The surface this antibody covers is mostly loop: an exposed stretch of backbone and a short neighbouring turn, bordered by strands that carry several charged side chains. It belongs to an integrase DNA-binding domain-containing protein from Xanthomonadaceae. The structures and outcomes we discuss all come from computation, not from an assay.

Here is the target: MLTDTKLRSLKPRASVYRMADCTGLAIEVRPTGSKQWRCRYRFAGKANMAALGEYPSMSLQQARAERDRLRALLKGG

And here is the starting Fv: VH: EVQLVESGGDLVKPGGSLKLSCAASGFTFSSYAMSWVRQTPDKRLEWVATIFQKGNYIYYPDSVKGRFTISRDNAKNTLYLQMSSLKSEDSAMYYCARAKSEDGSPLGYWGQGTLVTVSA VL: DIVMTQSPSSLTVTAGEKVTMSCTSSQSLLDEYYGRNYLTWYQQKPGQPPKVLIYWASKRESGVPDRFTGSGSGTDFTLTISSVQAEDLAVYYCQNHGDETLTFGGGTKLELK

Predicted structure:
Amino acid sequence: MLTDTKLRSLKPRASVYRMADCTGLAIEVRPTGSKQWRCRYRFAGKANMAALGEYPSMSLQQARAERDRLRALLKGG
Amino acid sequence: EVQLVESGGDLVKPGGSLKLSCAASGFTFSSYAMSWVRQTPDKRLEWVATIFQKGNYIYYPDSVKGRFTISRDNAKNTLYLQMSSLKSEDSAMYYCARAKSEDGSPLGYWGQGTLVTVSA
Amino acid sequence: DIVMTQSPSSLTVTAGEKVTMSCTSSQSLLDEYYGRNYLTWYQQKPGQPPKVLIYWASKRESGVPDRFTGSGSGTDFTLTISSVQAEDLAVYYCQNHGDETLTFGGGTKLELK
Repeated sequence: MLTDTKLRSLKPRASVYRMADCTGLAIEVRPTGSKQWRCRYRFAGKANMAALGEYPSMSLQQARAERDRLRALLKGG
Repeated sequence: EVQLVESGGDLVKPGGSLKLSCAASGFTFSSYAMSWVRQTPDKRLEWVATIFQKGNYIYYPDSVKGRFTISRDNAKNTLYLQMSSLKSEDSAMYYCARAKSEDGSPLGYWGQGTLVTVSA
Repeated sequence: DIVMTQSPSSLTVTAGEKVTMSCTSSQSLLDEYYGRNYLTWYQQKPGQPPKVLIYWASKRESGVPDRFTGSGSGTDFTLTISSVQAEDLAVYYCQNHGDETLTFGGGTKLELK
């Protein structure tokens, strides 16, 4: 699971990469240093990825809440 | 036109120190990650260091970690490599290289290199 | 560290022949989300620095002739030259850029008979 300490410590690489939190949520780190929240889910048997917002303007807590909202919508649909 | 010009290569004895410079022009220097790559006499390429746009993120391989320091001066458009505790296996042509784009990717632009020889 | 292995170490061919060389990585270089392989091929001619030939395993750099083709995915990659020209005489290197390290293969030297 991610922490704010871990999120602040993530360094860019030459290529984009991701660090997982849990339950489909991950932070994507771009070579520019930009950190973007992503949520993986499956719909109609196909893997998908939603963009939720950028860290730190969207906090870890906010990203987890948005992940939970997205997963609740998919459960109902 | 992107230009990268390395300097500071020299003949040094084992245990010695040397500082390399790379003068950059033709692009916004502060917008790109920069790297040093060396080519040994047997023509193998070895990545030596990478420094990201603001200088706050840096990577080294274990072979040079603790002995080499990459730095950049974005006001002077210059990349540096401070080398210490030099060994014979550090003998190589040292290339300055720029990321292909602002969003990283491979090493898109290379200088002509500066030669470092470490010999007793 | 991701180990990059190239084969063969050298090739001698006749102008106009098709050439294939391989690069393998000790770990997958595939970003499954973007469908990209973080593998670059460089060409280095005598007396010159390396230059990007192909990136993301299969994307030709601007100005690179159509005779150069990169293929493969995951751990196994191939560079193909469909009809070798005299100006293609060089050493070809593959490089990982999918983790914290930027490891190079040992190179394949292309020579003309």

Numbering runs sequentially along each chain. Antibody residues carry VH or VL, and all others are the target's. At the outset, CDR-H2 lies along Lys11, Pro12 and Arg13, while CDR-H3 and the VL loops meet Ala14 to Val16. Salt bridges join VH Asp103 to Arg30, VL Asp31 to Arg18, and VL Glu100 to Arg13. We compare each mutant with the incumbent, the best design so far.

We begin in CDR-H2, with tryptophan in place of VH Phe52. Predicted affinity increases. Phenylalanine rests against Pro12 and Arg13; tryptophan does the same and adds a hydrogen bond to the backbone of Pro31. The likely advantage is the indole NH, a donor that phenylalanine lacks. This mutant becomes the incumbent.

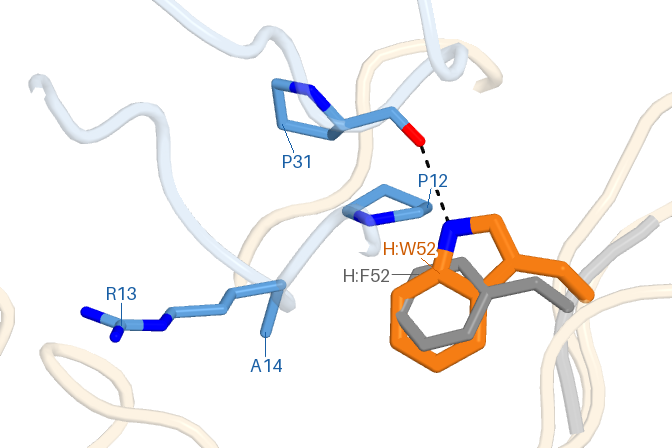
Tryptophan (orange, new) in place of VH Phe52 (gray, old), with the target's Pro12, Arg13, Ala14 and Pro31 in blue. The close-ups each come from a single predicted structure, whose polar contacts are dashed; a bond that most other predictions lack is treated as absent in the text.

Next come methionines in place of VH Ala99 in CDR-H3 and VL His97 in CDR-L3, and predicted affinity rises. VH Ala99 has no steady contact, whereas the longer methionine reaches Ala14. VL Met97 gives up histidine's side-chain hydrogen bond to Ser15 but keeps the one made by its backbone. Meanwhile, VH Ser101 settles against Pro31, and VH Asp103 leaves Arg30 to lie against Val16 and hydrogen-bond to its backbone. A closer fit may explain the gain, though neither change can be credited alone. We carry both forward.

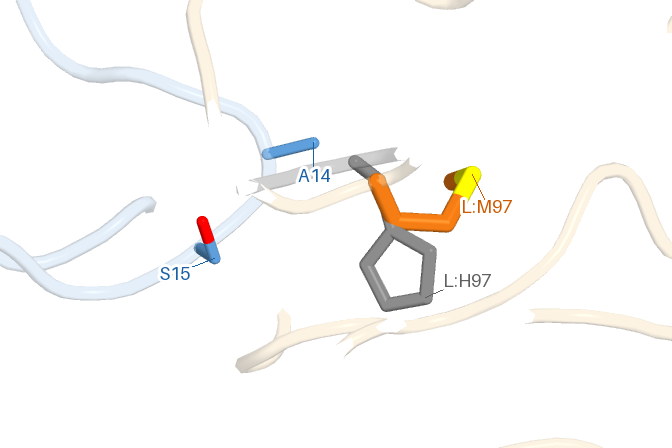
Methionine in place of VL His97, beside the target's Ala14 and Ser15.

Now take isoleucines in place of VH Asp103 and of VL Tyr38 in CDR-L1. The predicted effect is strongly negative. The aspartate's bond to Val16 and the tyrosine's contact with Ser15 have no counterparts we can inspect, because the mutant cannot be placed reliably. Isoleucine's side chain cannot hydrogen-bond, which is one possible cause. The incumbent stays.

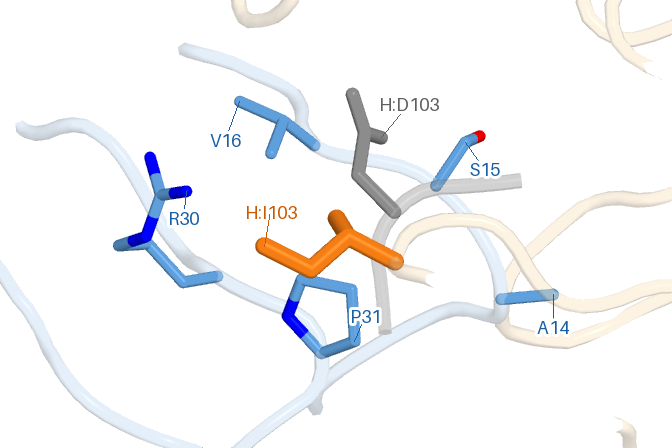
Isoleucine in place of VH Asp103, laid onto the incumbent's pose near the target's Ala14 to Val16, Arg30 and Pro31.

With leucine in place of VL Thr101, predicted affinity is about the same. Neither side chain at this CDR-L3 position steadily contacts the target, so the extra hydrophobic surface apparently has nothing to meet. We keep threonine.

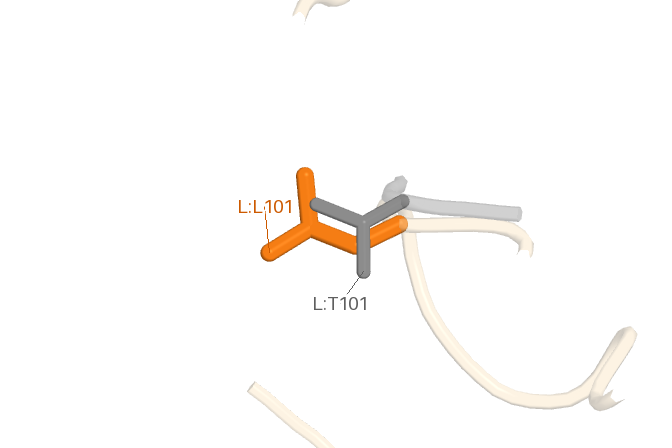
Leucine in place of VL Thr101, with no target residue near enough to draw.

In CDR-H3 we try valine in place of VH Asp103 and tyrosine in place of VH Gly104. This mutant underperforms in silico. Valine loses the hold on Val16 and only grazes Arg30 and Pro31. Glycine's backbone bond to the backbone of Ala14 disappears, and tyrosine merely brushes Ala14 and Ser15. VH Ser101 also leaves Pro31, and VL Tyr34 loses a hydrogen bond to Arg30. New contacts, VH Ser105 with Ala14 and VL Tyr34 with Arg18, do not seem to compensate. Both changes are dropped.

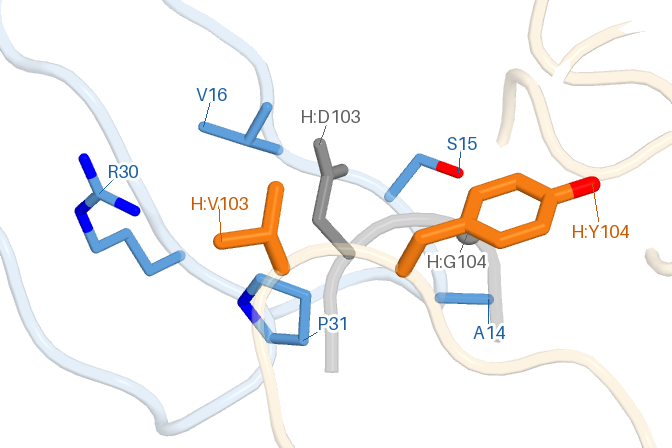
Valine and tyrosine in place of VH Asp103 and Gly104, with the target's Ala14 to Val16, Arg30 and Pro31.

We turn to leucine in place of VH Tyr59 and threonine in place of VL Asp31. Predicted affinity falls sharply. In the incumbent, this CDR-H2 tyrosine leans on Lys11 and hydrogen-bonds to the backbone of Pro12, while the CDR-L1 aspartate pairs with Arg18. The mutant has no dependable modelled position. Losing the hydroxyl, the charge or both could be responsible, and we keep neither change.

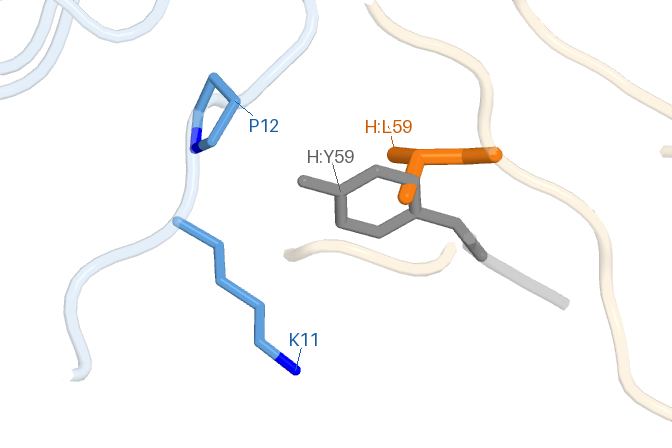
Leucine in place of VH Tyr59, beside the target's Lys11 and Pro12.

Consider phenylalanine in place of VH Asp103, with methionine in place of VL Asp31. Here predicted affinity decreases steeply. The carboxylates that engage Val16 and Arg18 are both gone, and how the mutant would sit is uncertain. Nonpolar replacements plausibly suit this arginine-rich surface poorly. The incumbent holds.

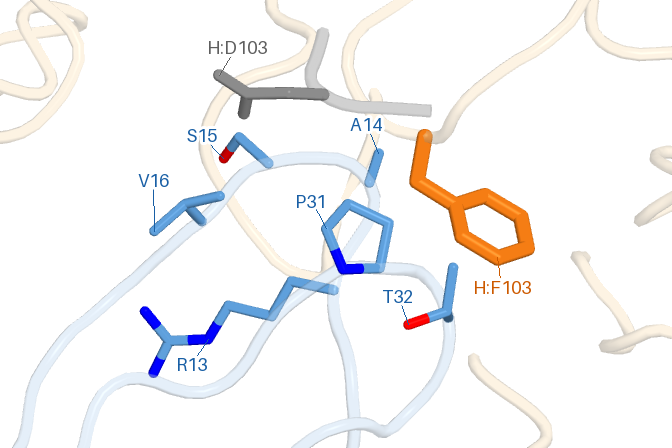
Phenylalanine in place of VH Asp103, laid onto the incumbent's pose with the target's Arg13 to Val16, Pro31 and Thr32.

In CDR-L2, threonine in place of VL Lys59 leaves predicted affinity essentially unchanged. Neither residue has a steady target contact. Elsewhere, VH Asp103 shifts from Val16 to Arg30 and Thr32, VH Ser105 bonds to Ala14 backbone to backbone, and VH Ser101 leaves Pro31. CDR-H3 may therefore have alternative arrangements of similar merit. Lysine stays.

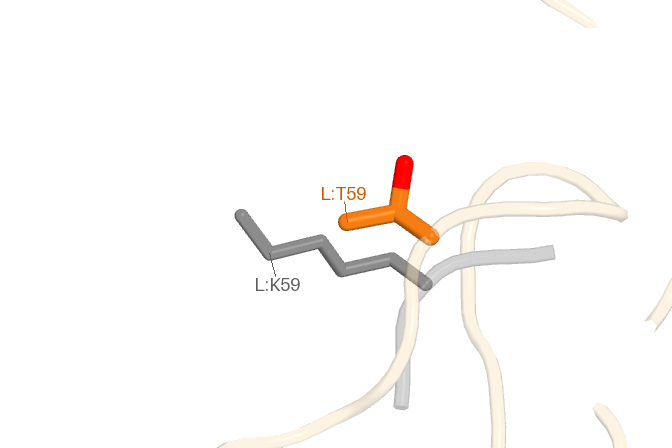
Threonine in place of VL Lys59, with no target residue in drawing range.

Now we put isoleucine in place of VH Ala33 and valine in place of VH Ser101. The pair outperforms the incumbent in silico. Serine touches Pro31; valine covers both Pro31 and Thr32, and its branched nonpolar side chain seems suited to a proline ring and a threonine methyl. VH position 33, in CDR-H1, has no steady target contact before or after, but an indirect contribution remains possible. Both changes enter the incumbent.

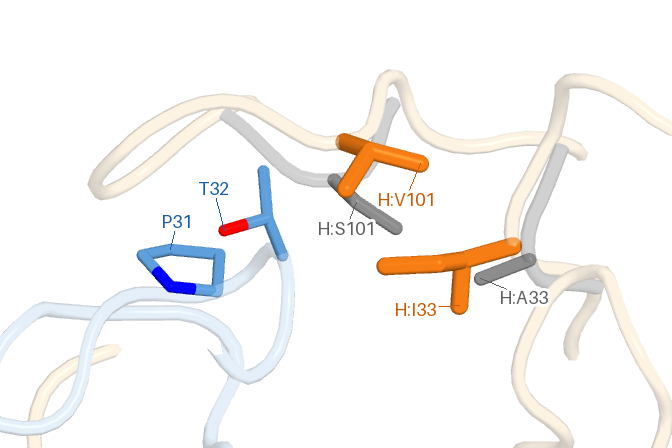
Valine in place of VH Ser101 and isoleucine in place of VH Ala33, with the target's Pro31 and Thr32.

The next mutant has phenylalanine in place of VH Trp52 and proline in place of VL Leu102. Its predicted effect is negative, and large. Phenylalanine still meets Pro12 and Arg13 but loses the bond to Pro31, consistent with our first mutant. Proline gives up leucine's faint touch on Ala14 and may distort CDR-L3. The backbone bond from VH Ile58 to Lys11 goes too. We cannot apportion the loss, and we discard both changes.

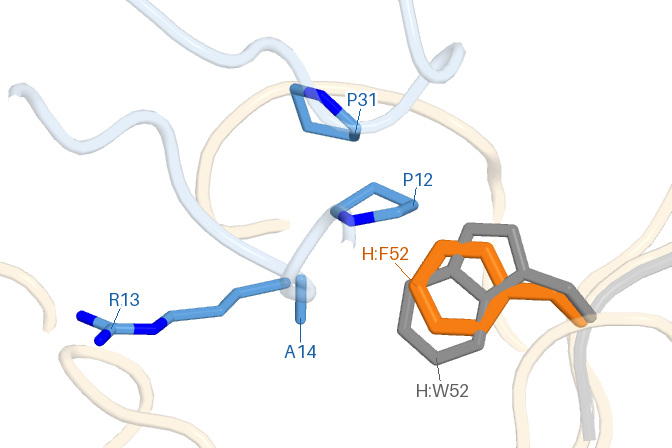
Phenylalanine in place of VH Trp52, with the target's Pro12, Arg13, Ala14 and Pro31.

With tyrosine in place of VH Val101 and leucine in place of VL Tyr38, predicted affinity falls a long way. Leucine preserves the contact with Ser15, but the new tyrosine loses Pro31 and Thr32, perhaps because it is too bulky. The backbone bonds of VH Ile58 to Lys11 and VH Gly104 to Ala14 also vanish, although VL Glu32 gains a salt bridge to Arg40. Neither change is kept.

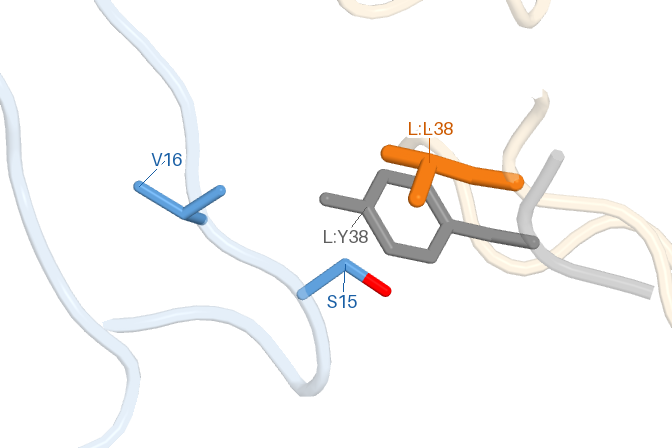
Leucine in place of VL Tyr38, beside the target's Ser15 and Val16.

Back in CDR-H2, serine in place of VH Ile58 has a neutral predicted effect. The hydrogen bond to Lys11 survives, presumably because the antibody makes it with its backbone. VH Trp52 picks up a contact with Ala14, to no clear benefit. We retain isoleucine.

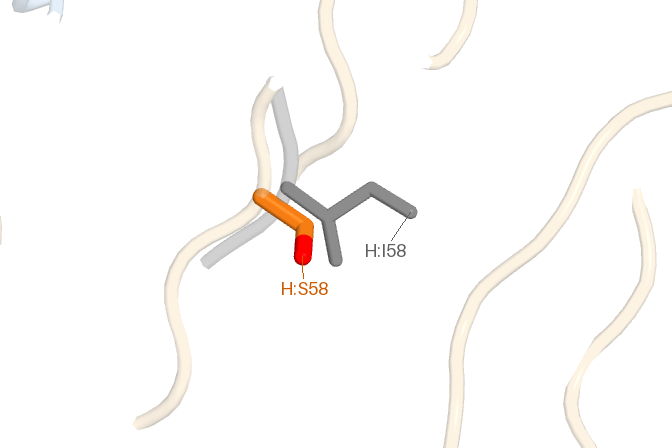
Serine in place of VH Ile58, with no target residue close enough to show.

Then comes asparagine in place of VL Tyr38, which performs on a par with the incumbent in silico. Like tyrosine, it sits against Ser15, and it adds a hydrogen bond there. An aromatic ring thus appears dispensable, and the new bond may just offset the smaller surface. Tyrosine remains.

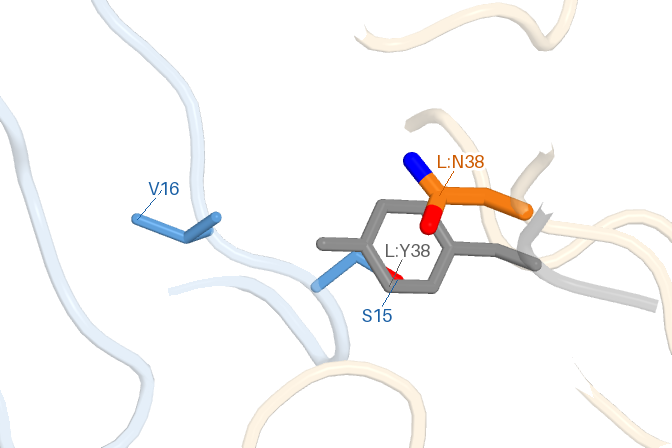
Asparagine in place of VL Tyr38, next to the target's Ser15 and Val16.

Also in CDR-L1, we try alanine in place of VL Tyr33, and predicted affinity holds steady. The tyrosine lies against Met49, whereas alanine only skims Met49 and Arg18. That ring contact seems to contribute little. The incumbent is unchanged.

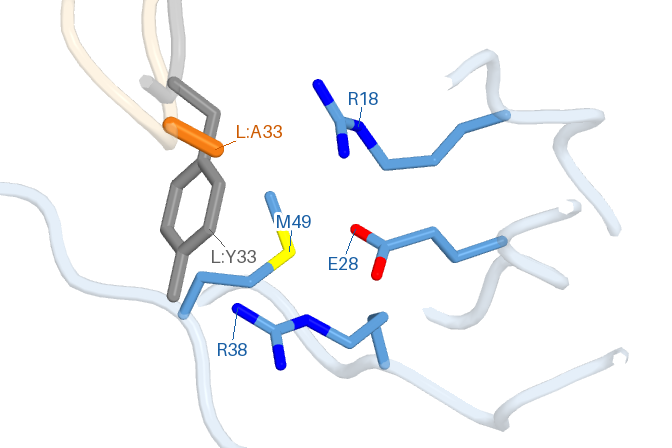
Alanine in place of VL Tyr33, with the target's Arg18, Glu28, Arg38 and Met49.

Take phenylalanine in place of VH Tyr59 together with tyrosine in place of VH Asp103. This mutant badly underperforms in silico. Phenylalanine stays against Lys11 but, lacking the hydroxyl, loses the bond to Pro12. The new tyrosine gives up Val16 and makes only glancing contact with Ser15 and Pro31. VH Ile58 also lets go of Lys11, and VH Val101 of Pro31. Lost hydrogen bonds to the target's backbone are a likely cause, and we drop the pair.

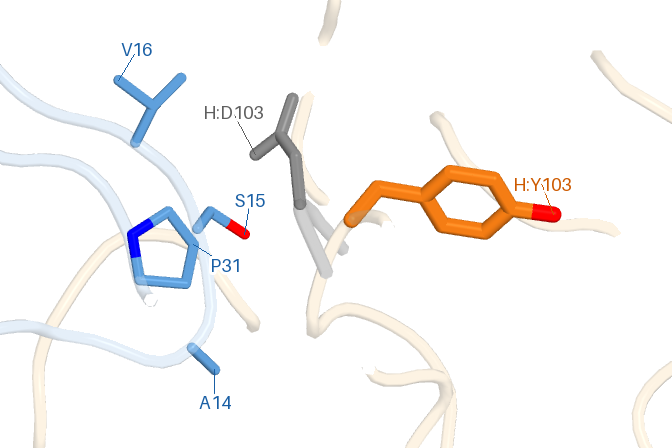
Tyrosine in place of VH Asp103, with the target's Ala14 to Val16 and Pro31.

With alanines in place of VH Ser105 and VL Gly98, predicted affinity hardly moves. VH position 105 only brushes Ala14 either way. In CDR-L3, VL Ala98 turns glycine's slight contact with Ser15 into a backbone hydrogen bond, so an added bond need not bring a predicted gain. We keep the incumbent.

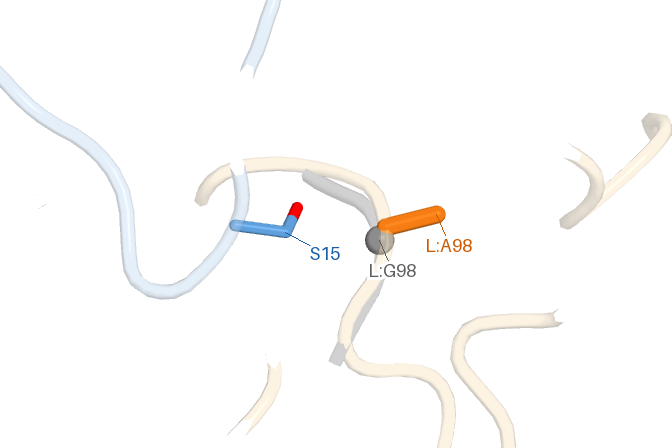
Alanine in place of VL Gly98, beside the target's Ser15.

The best design overall therefore carries VH Ile33, Trp52, Met99 and Val101, with VL Met97. Its predicted affinity is far above that of the start, and its interface is modelled with confidence.

Here is its sequence: VH: EVQLVESGGDLVKPGGSLKLSCAASGFTFSSYIMSWVRQTPDKRLEWVATIWQKGNYIYYPDSVKGRFTISRDNAKNTLYLQMSSLKSEDSAMYYCARMKVEDGSPLGYWGQGTLVTVSA VL: DIVMTQSPSSLTVTAGEKVTMSCTSSQSLLDEYYGRNYLTWYQQKPGQPPKVLIYWASKRESGVPDRFTGSGSGTDFTLTISSVQAEDLAVYYCQNMGDETLTFGGGTKLELK

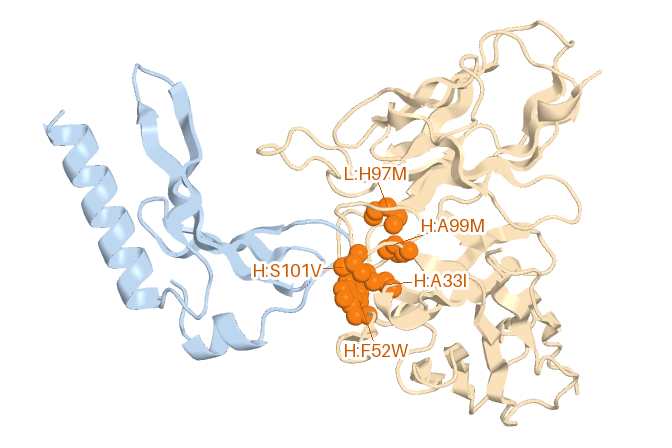
The whole final complex, with the target pale blue, the antibody pale orange and the changed side chains as orange spheres.

So what does this target want? The predictions favor hydrogen bonds to its exposed loop backbone: tryptophan at VH 52 for Pro31, tyrosine at VH 59 for Pro12, aspartate at VH 103 for Val16, and glycine at VH 104 for Ala14. Of these, only tryptophan is tested alone. They also favor a compact nonpolar side chain at VH 101 against Pro31 and Thr32, and methionines at VH 99 and VL 97 beside Ala14 and Ser15, all introduced in paired changes.

Around that core, the modelled interface has acidic VL Asp31 and Glu100 facing Arg18 and Arg13, VH Tyr57 against Lys11 and Pro12, and VL Tyr34 hydrogen-bonding to Glu28, Arg30 and Arg38; the last three antibody residues are never varied. There is latitude at VH 58 and at VL 33, 59 and 101, and VL 38 accepts asparagine.

The predictions argue against hydrophobic or aromatic replacements for VH Asp103, against removing the VH Tyr59 hydroxyl or the VL Asp31 charge, against bulky rings at VH 101 or 104, and against proline at VL 102. Each warning rests on double mutants, so the blame may be shared.